Q: The target is ribosome-binding factor A from Candidatus Hakubella thermalkaliphila.

Target sequence: MVRVKSIRVQRLEETIKEELSQLLHQKIKDPRIGFVTITDVELSPDLRRAVIFITIMGDDEEKEKTMAGLKSALGFLRGELDQRLKLKCSPALEFNLDRSIDKGLRIASLLKEIDRE

Starting nanobody, numbered sequentially: QVQLVESGGGLVQAGGSLRLSCAASGFTSDPFGAAWYRQAPGKEREWVAAIRFIGGVKRYADSVKGRFTISRDNAKNTVYLQMNSLKPEDTAVYYCNVLGPGPDGRINHYWGQGTQVTVSA

Backbone model:
């Protein structure tokens, strides 16, 4: 059976996405972390885990460096998220690469080339 | 509305230099970072350089390391790509990409329309 997310869960996922995006881009200065975009957030049904889907601009080496930096920042990010959302028990965070954005960038590039005359 | 305007492209001889500009407007607060991509005819768009505004972290594709420099002028909301020691292989349309909060407050990638760079032998 396909589980339908409640509007409350969807709003919480969106809030986590925006707050983590701000934290990542405004508070984390780790030089291993390159140019990262959060594309989606998926909460577990019990709200104890959040999978954070990201894209990273760069080659595979850049992606590995950025993933290492993000892993080292997990405790900090979770702590900051708790304070911003006023949660007693925030979800555990996990970063996963979202490879769908690379395909979207290729399609957009082709459409712009066609539109230029 | 967010608007990105690339400029600075043109025809240059091999070994020459060009500076590309990407002027950004319409973000509701400071953007987070920018990148340059390029696309030669018949090839896939490829990443060239990126800058993360906080911390000033810059990254470059191997093919341009040591020759290209990405930078930002915060006061003018403008991102630059200084291209030195240009080669015919650098011939492409160069695209600016900026990540930031648009008019609706949502964080998105925004693209310019591109500027042509042609490097003659």
């Amino acid at each position: 059976m396909v589980r339908v997310k409640s509007i409350r869960v969807q709003r919480l996922e969106e809030t986590i996405k925006e707050e983590l995006s701000q934290l990542l881009h405004q508070k984390i200065k780790d030089p291993r972390i390159g140019f990262v975009t959060i594309t989606d957030v998926e909460l577990s049904p019990d709200l104890r885990r959040a999978v954070i889907f990201i894209t990273i601009m760069g080659d595979d080496e850049e992606k590995e460096k950025t993933m290492a930096g993000l892993k080292s920042a997990l405790g900090f990010l979770r702590g900051e998220l708790d304070q911003r959302l006023k949660l007693k028990c925030s979800p555990a965070l996990e970063f996963n690469l979202d490879r769908s954005i690379d395909k979207g960038l290729r399609i957009a590039s082709l459409l712009k080339e066609i539109d230029r005359e | 509305q967010v608007q990105l305007v690339e400029s600075g492209g043109g025809l240059v001889q091999a070994g020459g230099s060009l500076r590309l500009s990407c002027a950004a407007s319409g973000f509701t607060s400071d953007p987070f970072g920018a990148a340059w991509y390029r696309q030669a005819p018949g090839k896939e768009r490829e990443w060239v350089a990126a800058i993360r505004f906080i911390g000033g972290v810059k990254r470059y594709a191997d093919s341009v390391k040591g020759r290209f420099t990405i930078s930002r002028d915060n006061a003018k909301n403008t991102v630059y790509l200084q291209m030195n020691s240009l080669k015919p292989e650098d011939t492409a349309v160069y695209y600016c990409n900026v990540l930031g909060p648009g008019p609706d407050g949502r964080i998105n990638h925004y693209w310019g329309q591109g500027t042509q760079v042609t490097v003659s032998a």

A: All structures and binding effects here are inferred by computation, not observed.

Q: Might the A35I/R106Y/H109Y variant be expected to bind the target more poorly?

A: Yes, poorer binding is expected. The binder's Ile35 adds target Met57 to its Phe35 contact, but in CDR3, Tyr106 cannot form arginine's salt bridge to target Glu14. Tyr109 keeps a hydrogen bond to target Thr37 but leaves Phe35, and the binder shifts.

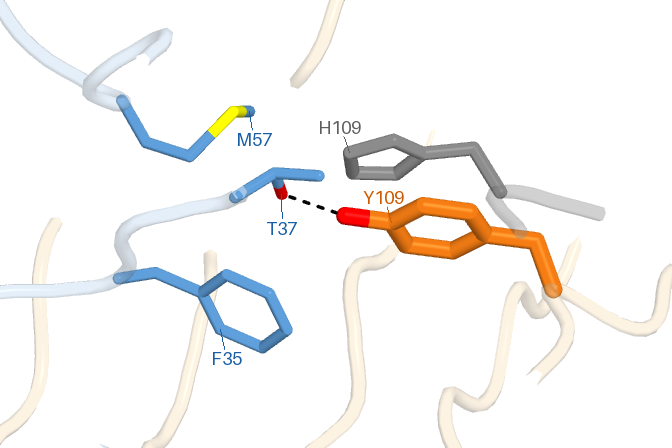
H109Y near target Phe35, Thr37 and Met57, with the old side chain gray, the new one orange and target residues blue. In every panel, a dashed line is a polar contact in that particular model; only those that persist from model to model count as bonds in the text.

Q: Does F32H/I54Y/R59K improve complementarity with the target?

A: No, predicted binding worsens. In CDR1, His32 loses phenylalanine's packing on target His25. In CDR2, Tyr54 gives up target Gln26 and Lys29, while Lys59 keeps the salt bridge to target Glu62 but not the hydrogen bond to Pro31's backbone. The pose moves, breaking binder Arg52's bonds to the backbone of target Leu24 and Ile28.

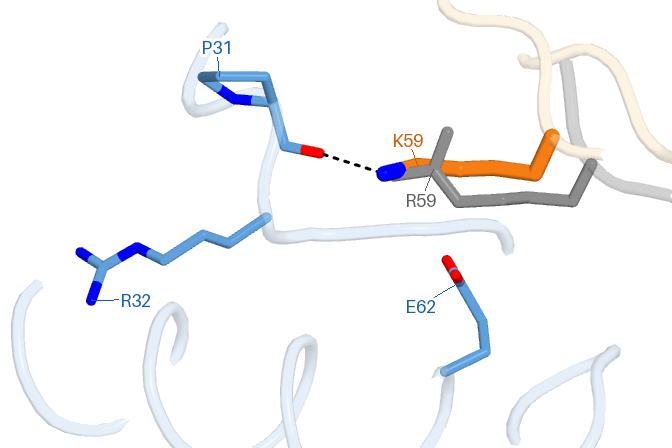
R59K beside target Pro31, Arg32 and Glu62.

Q: Any binding penalty from A34P/R59T/N97S?

A: Yes, a large predicted penalty, with no reliable pose. Threonine is too short and uncharged to replace Arg59's link to target Glu62. Binder positions 34 and 97 only grazed the target, though proline might distort CDR1.

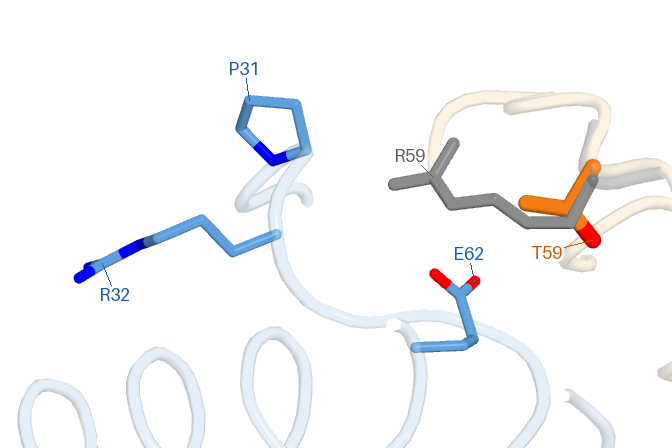
R59T overlaid on the earlier pose, near target Pro31 and Glu62.

Q: Might R59L/L99A be expected to weaken binding?

A: Yes, it should bind more weakly. The binder's Leu59 trades polar bonds for packing on target Phe35 and Met57 in a shifted pose. In CDR3, little Ala99 loses leucine's hold on target His25, Phe35 and Thr37.

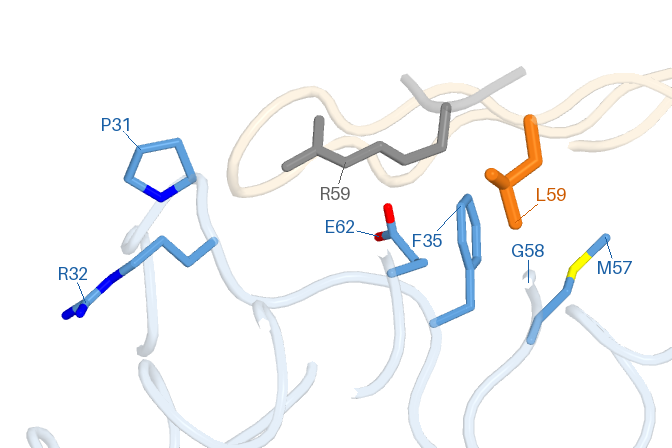
R59L among target Pro31, Phe35, Met57 and Glu62.

Q: Does G33T/R106T improve the fit?

A: Yes, predicted binding improves, making this the running best. Thr33 packs against target Phe35, which glycine only brushed, and binder Arg52 and Arg59 join it there, though Ala35 and Leu99 let go. Thr106 gives up the salt bridge to target Glu14, so that bridge appears dispensable.

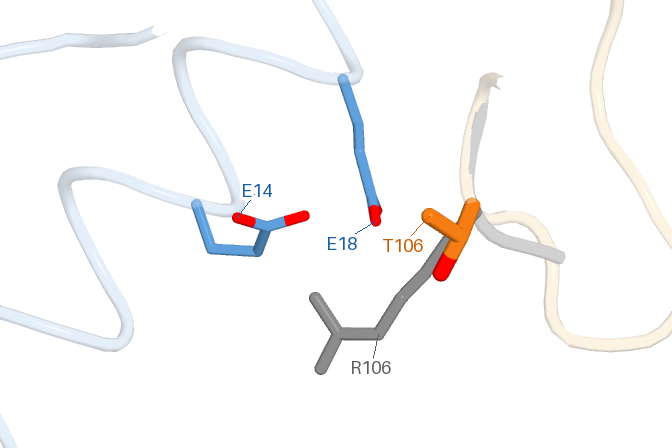
R106T near target Glu14 and Glu18.

Q: Any binding penalty from adding A50W/V57Y?

A: Yes, a heavy one is predicted. Both CDR2 positions lay against target Phe35. Trp50 now also covers target Gly34, and Tyr57 moves to Pro31. The binder shifts and its Arg52 leaves Phe35, suggesting that two large rings crowd this patch.

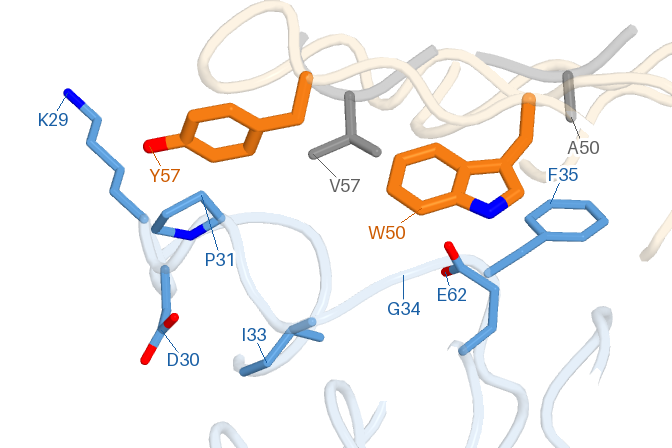
A50W/V57Y near target Pro31, Gly34 and Phe35.

Q: Might the A35V/I54V variant bind more poorly?

A: No; it should bind better, and becomes the running best. The binder's Val35 reaches hydrophobic target Met57, where alanine had no stable contact. Val54 loses target His25 but retains Gln26 and Lys29, and binder Arg52 gains a hydrogen bond to the backbone of target Ile33.

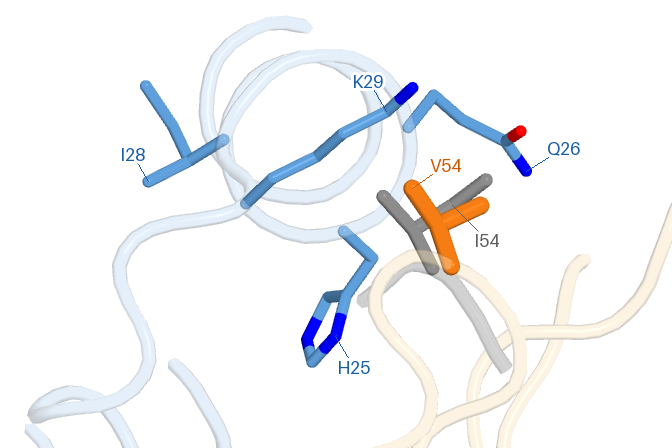
I54V beside target His25, Gln26 and Lys29.

Q: Does T33G/V54I/G55N improve complementarity?

A: Yes, modelled binding improves, and these mutations carry forward. Two restore starting residues: Gly33 eases off target Phe35, while Ile54 spans target Gln26 through Lys29. Where glycine hardly reached the target, Asn55 packs on Lys29 and hydrogen-bonds to the backbone of Asp30 and Ile33. An amide suits exposed loop backbone, though its share of the gain isn't isolated.

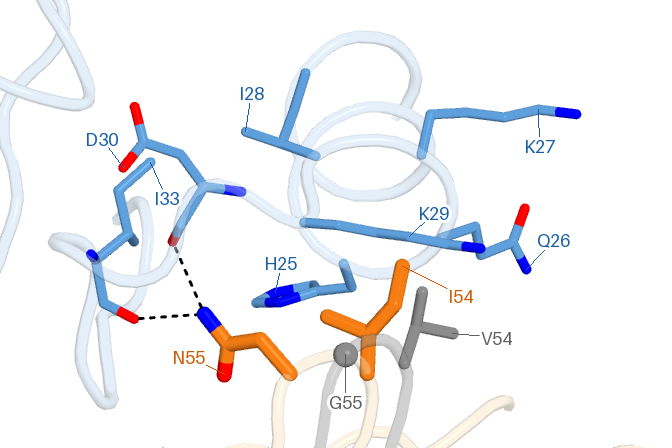
V54I/G55N along the target from His25 to Asp30, with Ile33.

Q: Any binding penalty from V35A/R59E/I107S?

A: Yes, a severe predicted penalty. The binder's Ala35 loses target Phe35 and Met57. Glu59 puts negative charge beside target Glu62, a likely repulsion, and binder Lys65 loses its salt bridge there as the pose shifts. CDR3 position 107 is marginal with either side chain.

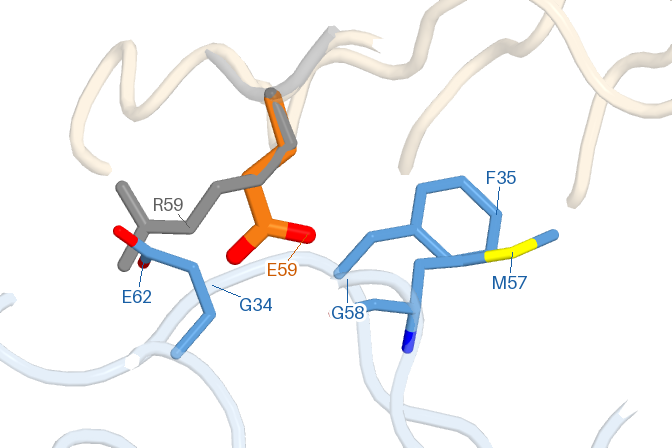
R59E near target Met57 and Glu62, with the old binder overlaid on the new pose.

Q: Might F32Y/A50F/I54V be expected to bind more poorly?

A: Yes, poorer binding is expected, although Tyr32 adds a hydrogen bond to target Gln26 and Phe50 adds Gly34. Val54 swaps target Ile28 for His25. Meanwhile binder Arg52 leaves target Phe35, and Val57 leaves Ile33 and Gly34. As in round 6, a ring at position 50 may displace its neighbors.

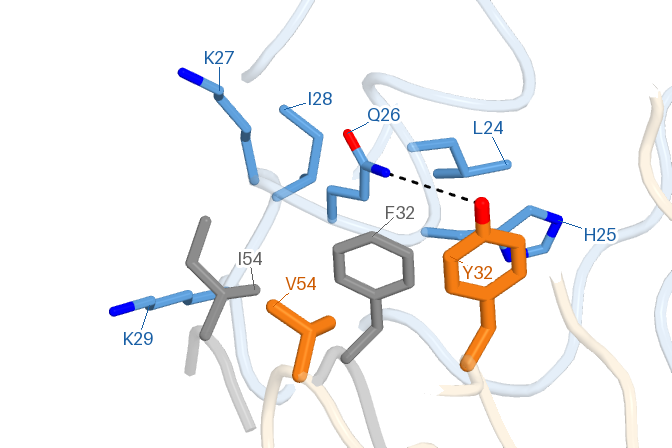
F32Y and I54V near target His25, Gln26, Ile28 and Lys29.

Q: Does N55F/I107T improve the fit?

A: No, predicted binding worsens sharply, and no dependable pose emerges. Phenylalanine cannot make Asn55's hydrogen bonds to target Asp30 and Ile33. That seems the likelier cause, since binder Ile107 only skimmed the target's helix.

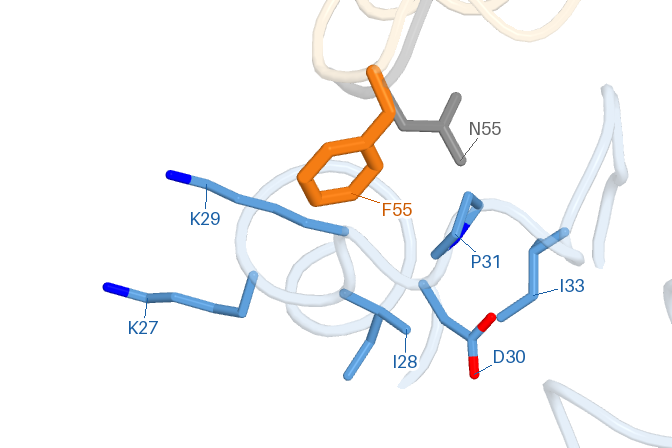
N55F overlaid on the earlier pose, near target Lys29, Asp30 and Ile33.

Q: Any binding penalty from G33R/I54S/R59Q?

A: Yes, a large one is expected. Arg33 finds hydrogen bonds to target Val36 and Thr37, but Ser54 exchanges broad packing for a bond to target His25's backbone, and Gln59 leaves target Met57 and Glu62 for Phe35. The binder shifts, and its Arg52 loses target Leu24 and Ile28, which the new bonds apparently cannot offset.

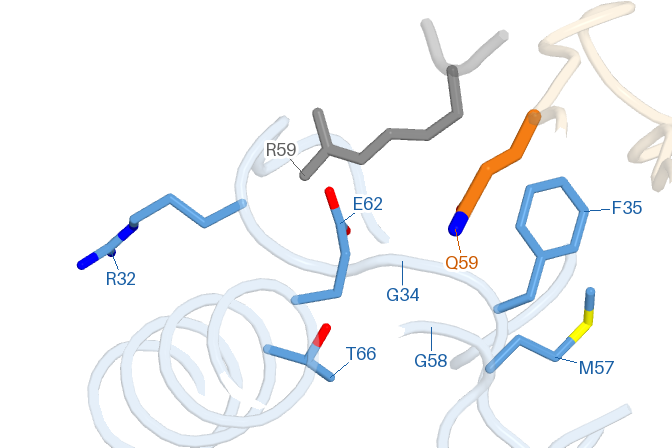
R59Q near target Phe35, Met57 and Glu62.

Q: Might N55D/H109Q be expected to weaken binding?

A: Yes, it should bind far more poorly, with no trustworthy pose. Aspartate matches Asn55 in size but cannot donate side-chain hydrogen bonds, and brings negative charge near target Asp30. Binder His109 was by now only grazing target Thr37, so position 55 is the stronger suspect.

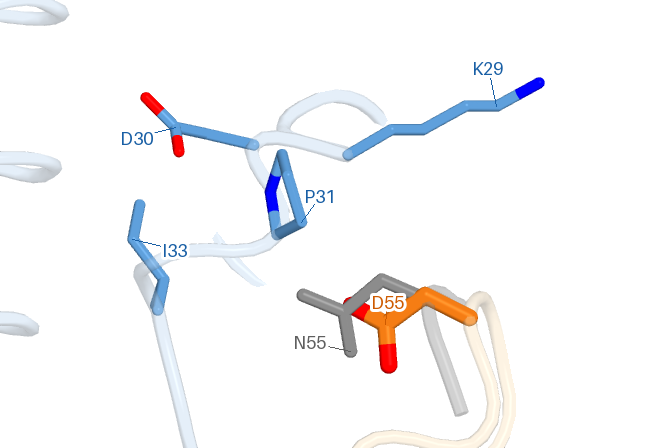
N55D overlaid on the earlier pose, beside target Lys29, Asp30 and Ile33.

Q: Does A50K/N55H improve complementarity?

A: No, predicted binding is much worse. Lys50 gains a salt bridge to target Glu62 and a bond to Met57's backbone, but the pose moves and framework Trp47 comes off target Met57 and Gly58. His55 keeps the backbone bond to target Ile33 and loses the one to Asp30. Both side chains may be too large.

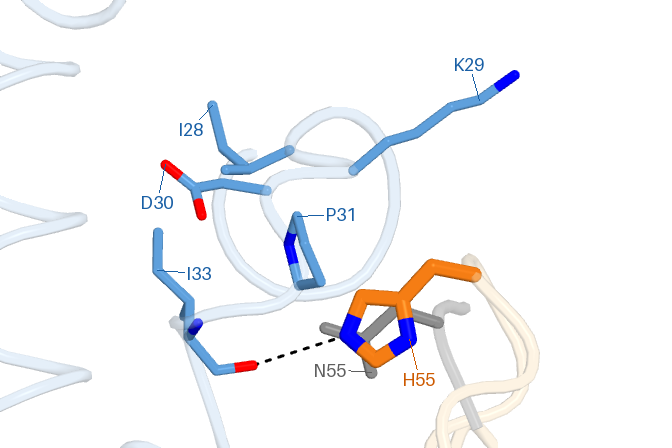
N55H beside target Lys29, Asp30 and Ile33.

Q: Any binding penalty from R52W/V57L?

A: Yes, a steep predicted penalty, with no convincing pose. The binder's Arg52 bonded to the backbone of target Leu24 and Ile28 while lying along Ile33, Gly34 and Phe35, a reach that rigid tryptophan probably cannot copy. Leu57 also adds bulk where valine met target Pro31, Ile33 and Gly34.

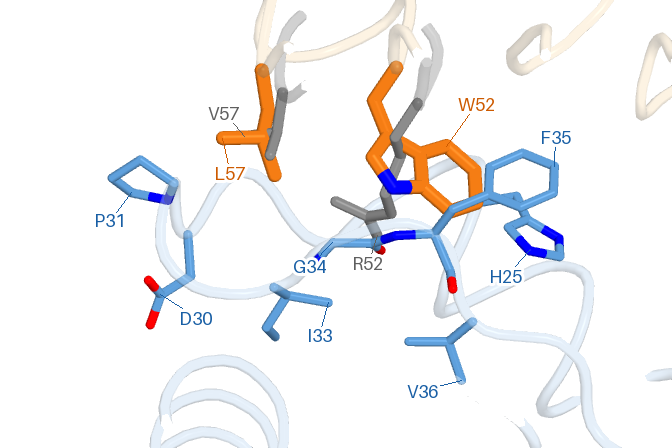
R52W/V57L near target Pro31, Ile33, Gly34 and Phe35.

Q: Might the I51W/R52E/G105S variant bind more poorly?

A: Yes, far poorer binding is expected, and the pose is uncertain. Glutamate cannot donate Arg52's hydrogen bonds to the target backbone. Trp51 enlarges a binder residue that scarcely met target Phe35, and Ser105 might disturb the CDR3 backbone bond to target Gln22, so the blame may be shared.

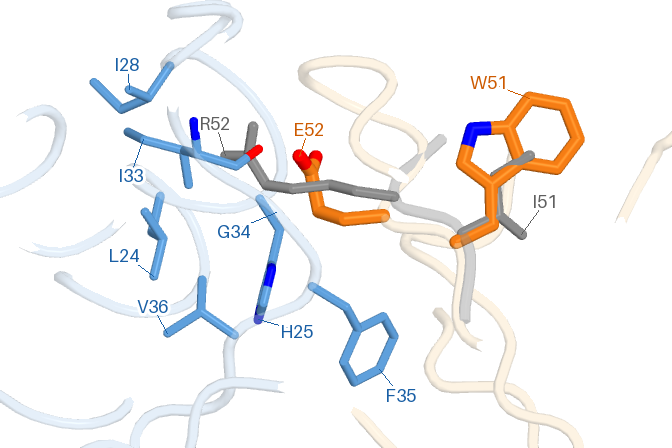
I51W/R52E overlaid on the earlier pose, near target Leu24, Ile28 and Phe35.

Q: Which design comes out best?

A: The one from round 8, which differs from the start by A35V/G55N/R106T. It is predicted to bind far better, with a confidently modelled interface.

Final sequence: QVQLVESGGGLVQAGGSLRLSCAASGFTSDPFGAVWYRQAPGKEREWVAAIRFINGVKRYADSVKGRFTISRDNAKNTVYLQMNSLKPEDTAVYYCNVLGPGPDGTINHYWGQGTQVTVSA

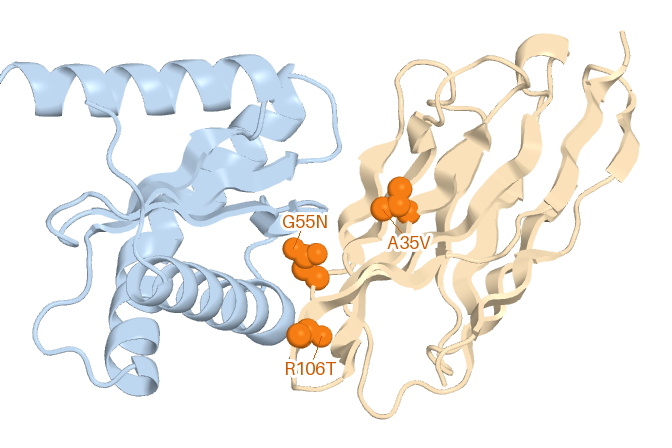
The final complex, target pale blue and binder pale orange, with side chains that differ from the start as orange spheres.

Q: What does this target want from a binder?

A: The predictions favor a CDR2 fitted to the target's stretch from Leu24 to Phe35. Binder Arg52 and Asn55 supply hydrogen bonds to its backbone, with hydrophobic Ile54 and compact Val57 packing alongside. Target Phe35 and Met57 suit the binder's modest Val35 and Ala50, flanked by Trp47 and Leu99, while binder Phe32 covers target His25 and Gln26. Binder Arg59 and Lys65 provide positive charge near acidic Glu62 on the target, whereas a salt bridge to its Glu14 seems unnecessary.

Since mutations always came in groups, individual preferences remain inferences. Still, the predictions disfavor bulk at binder position 50, replacing Arg52, Asn55 or Arg59, and adding acidic side chains at those three positions.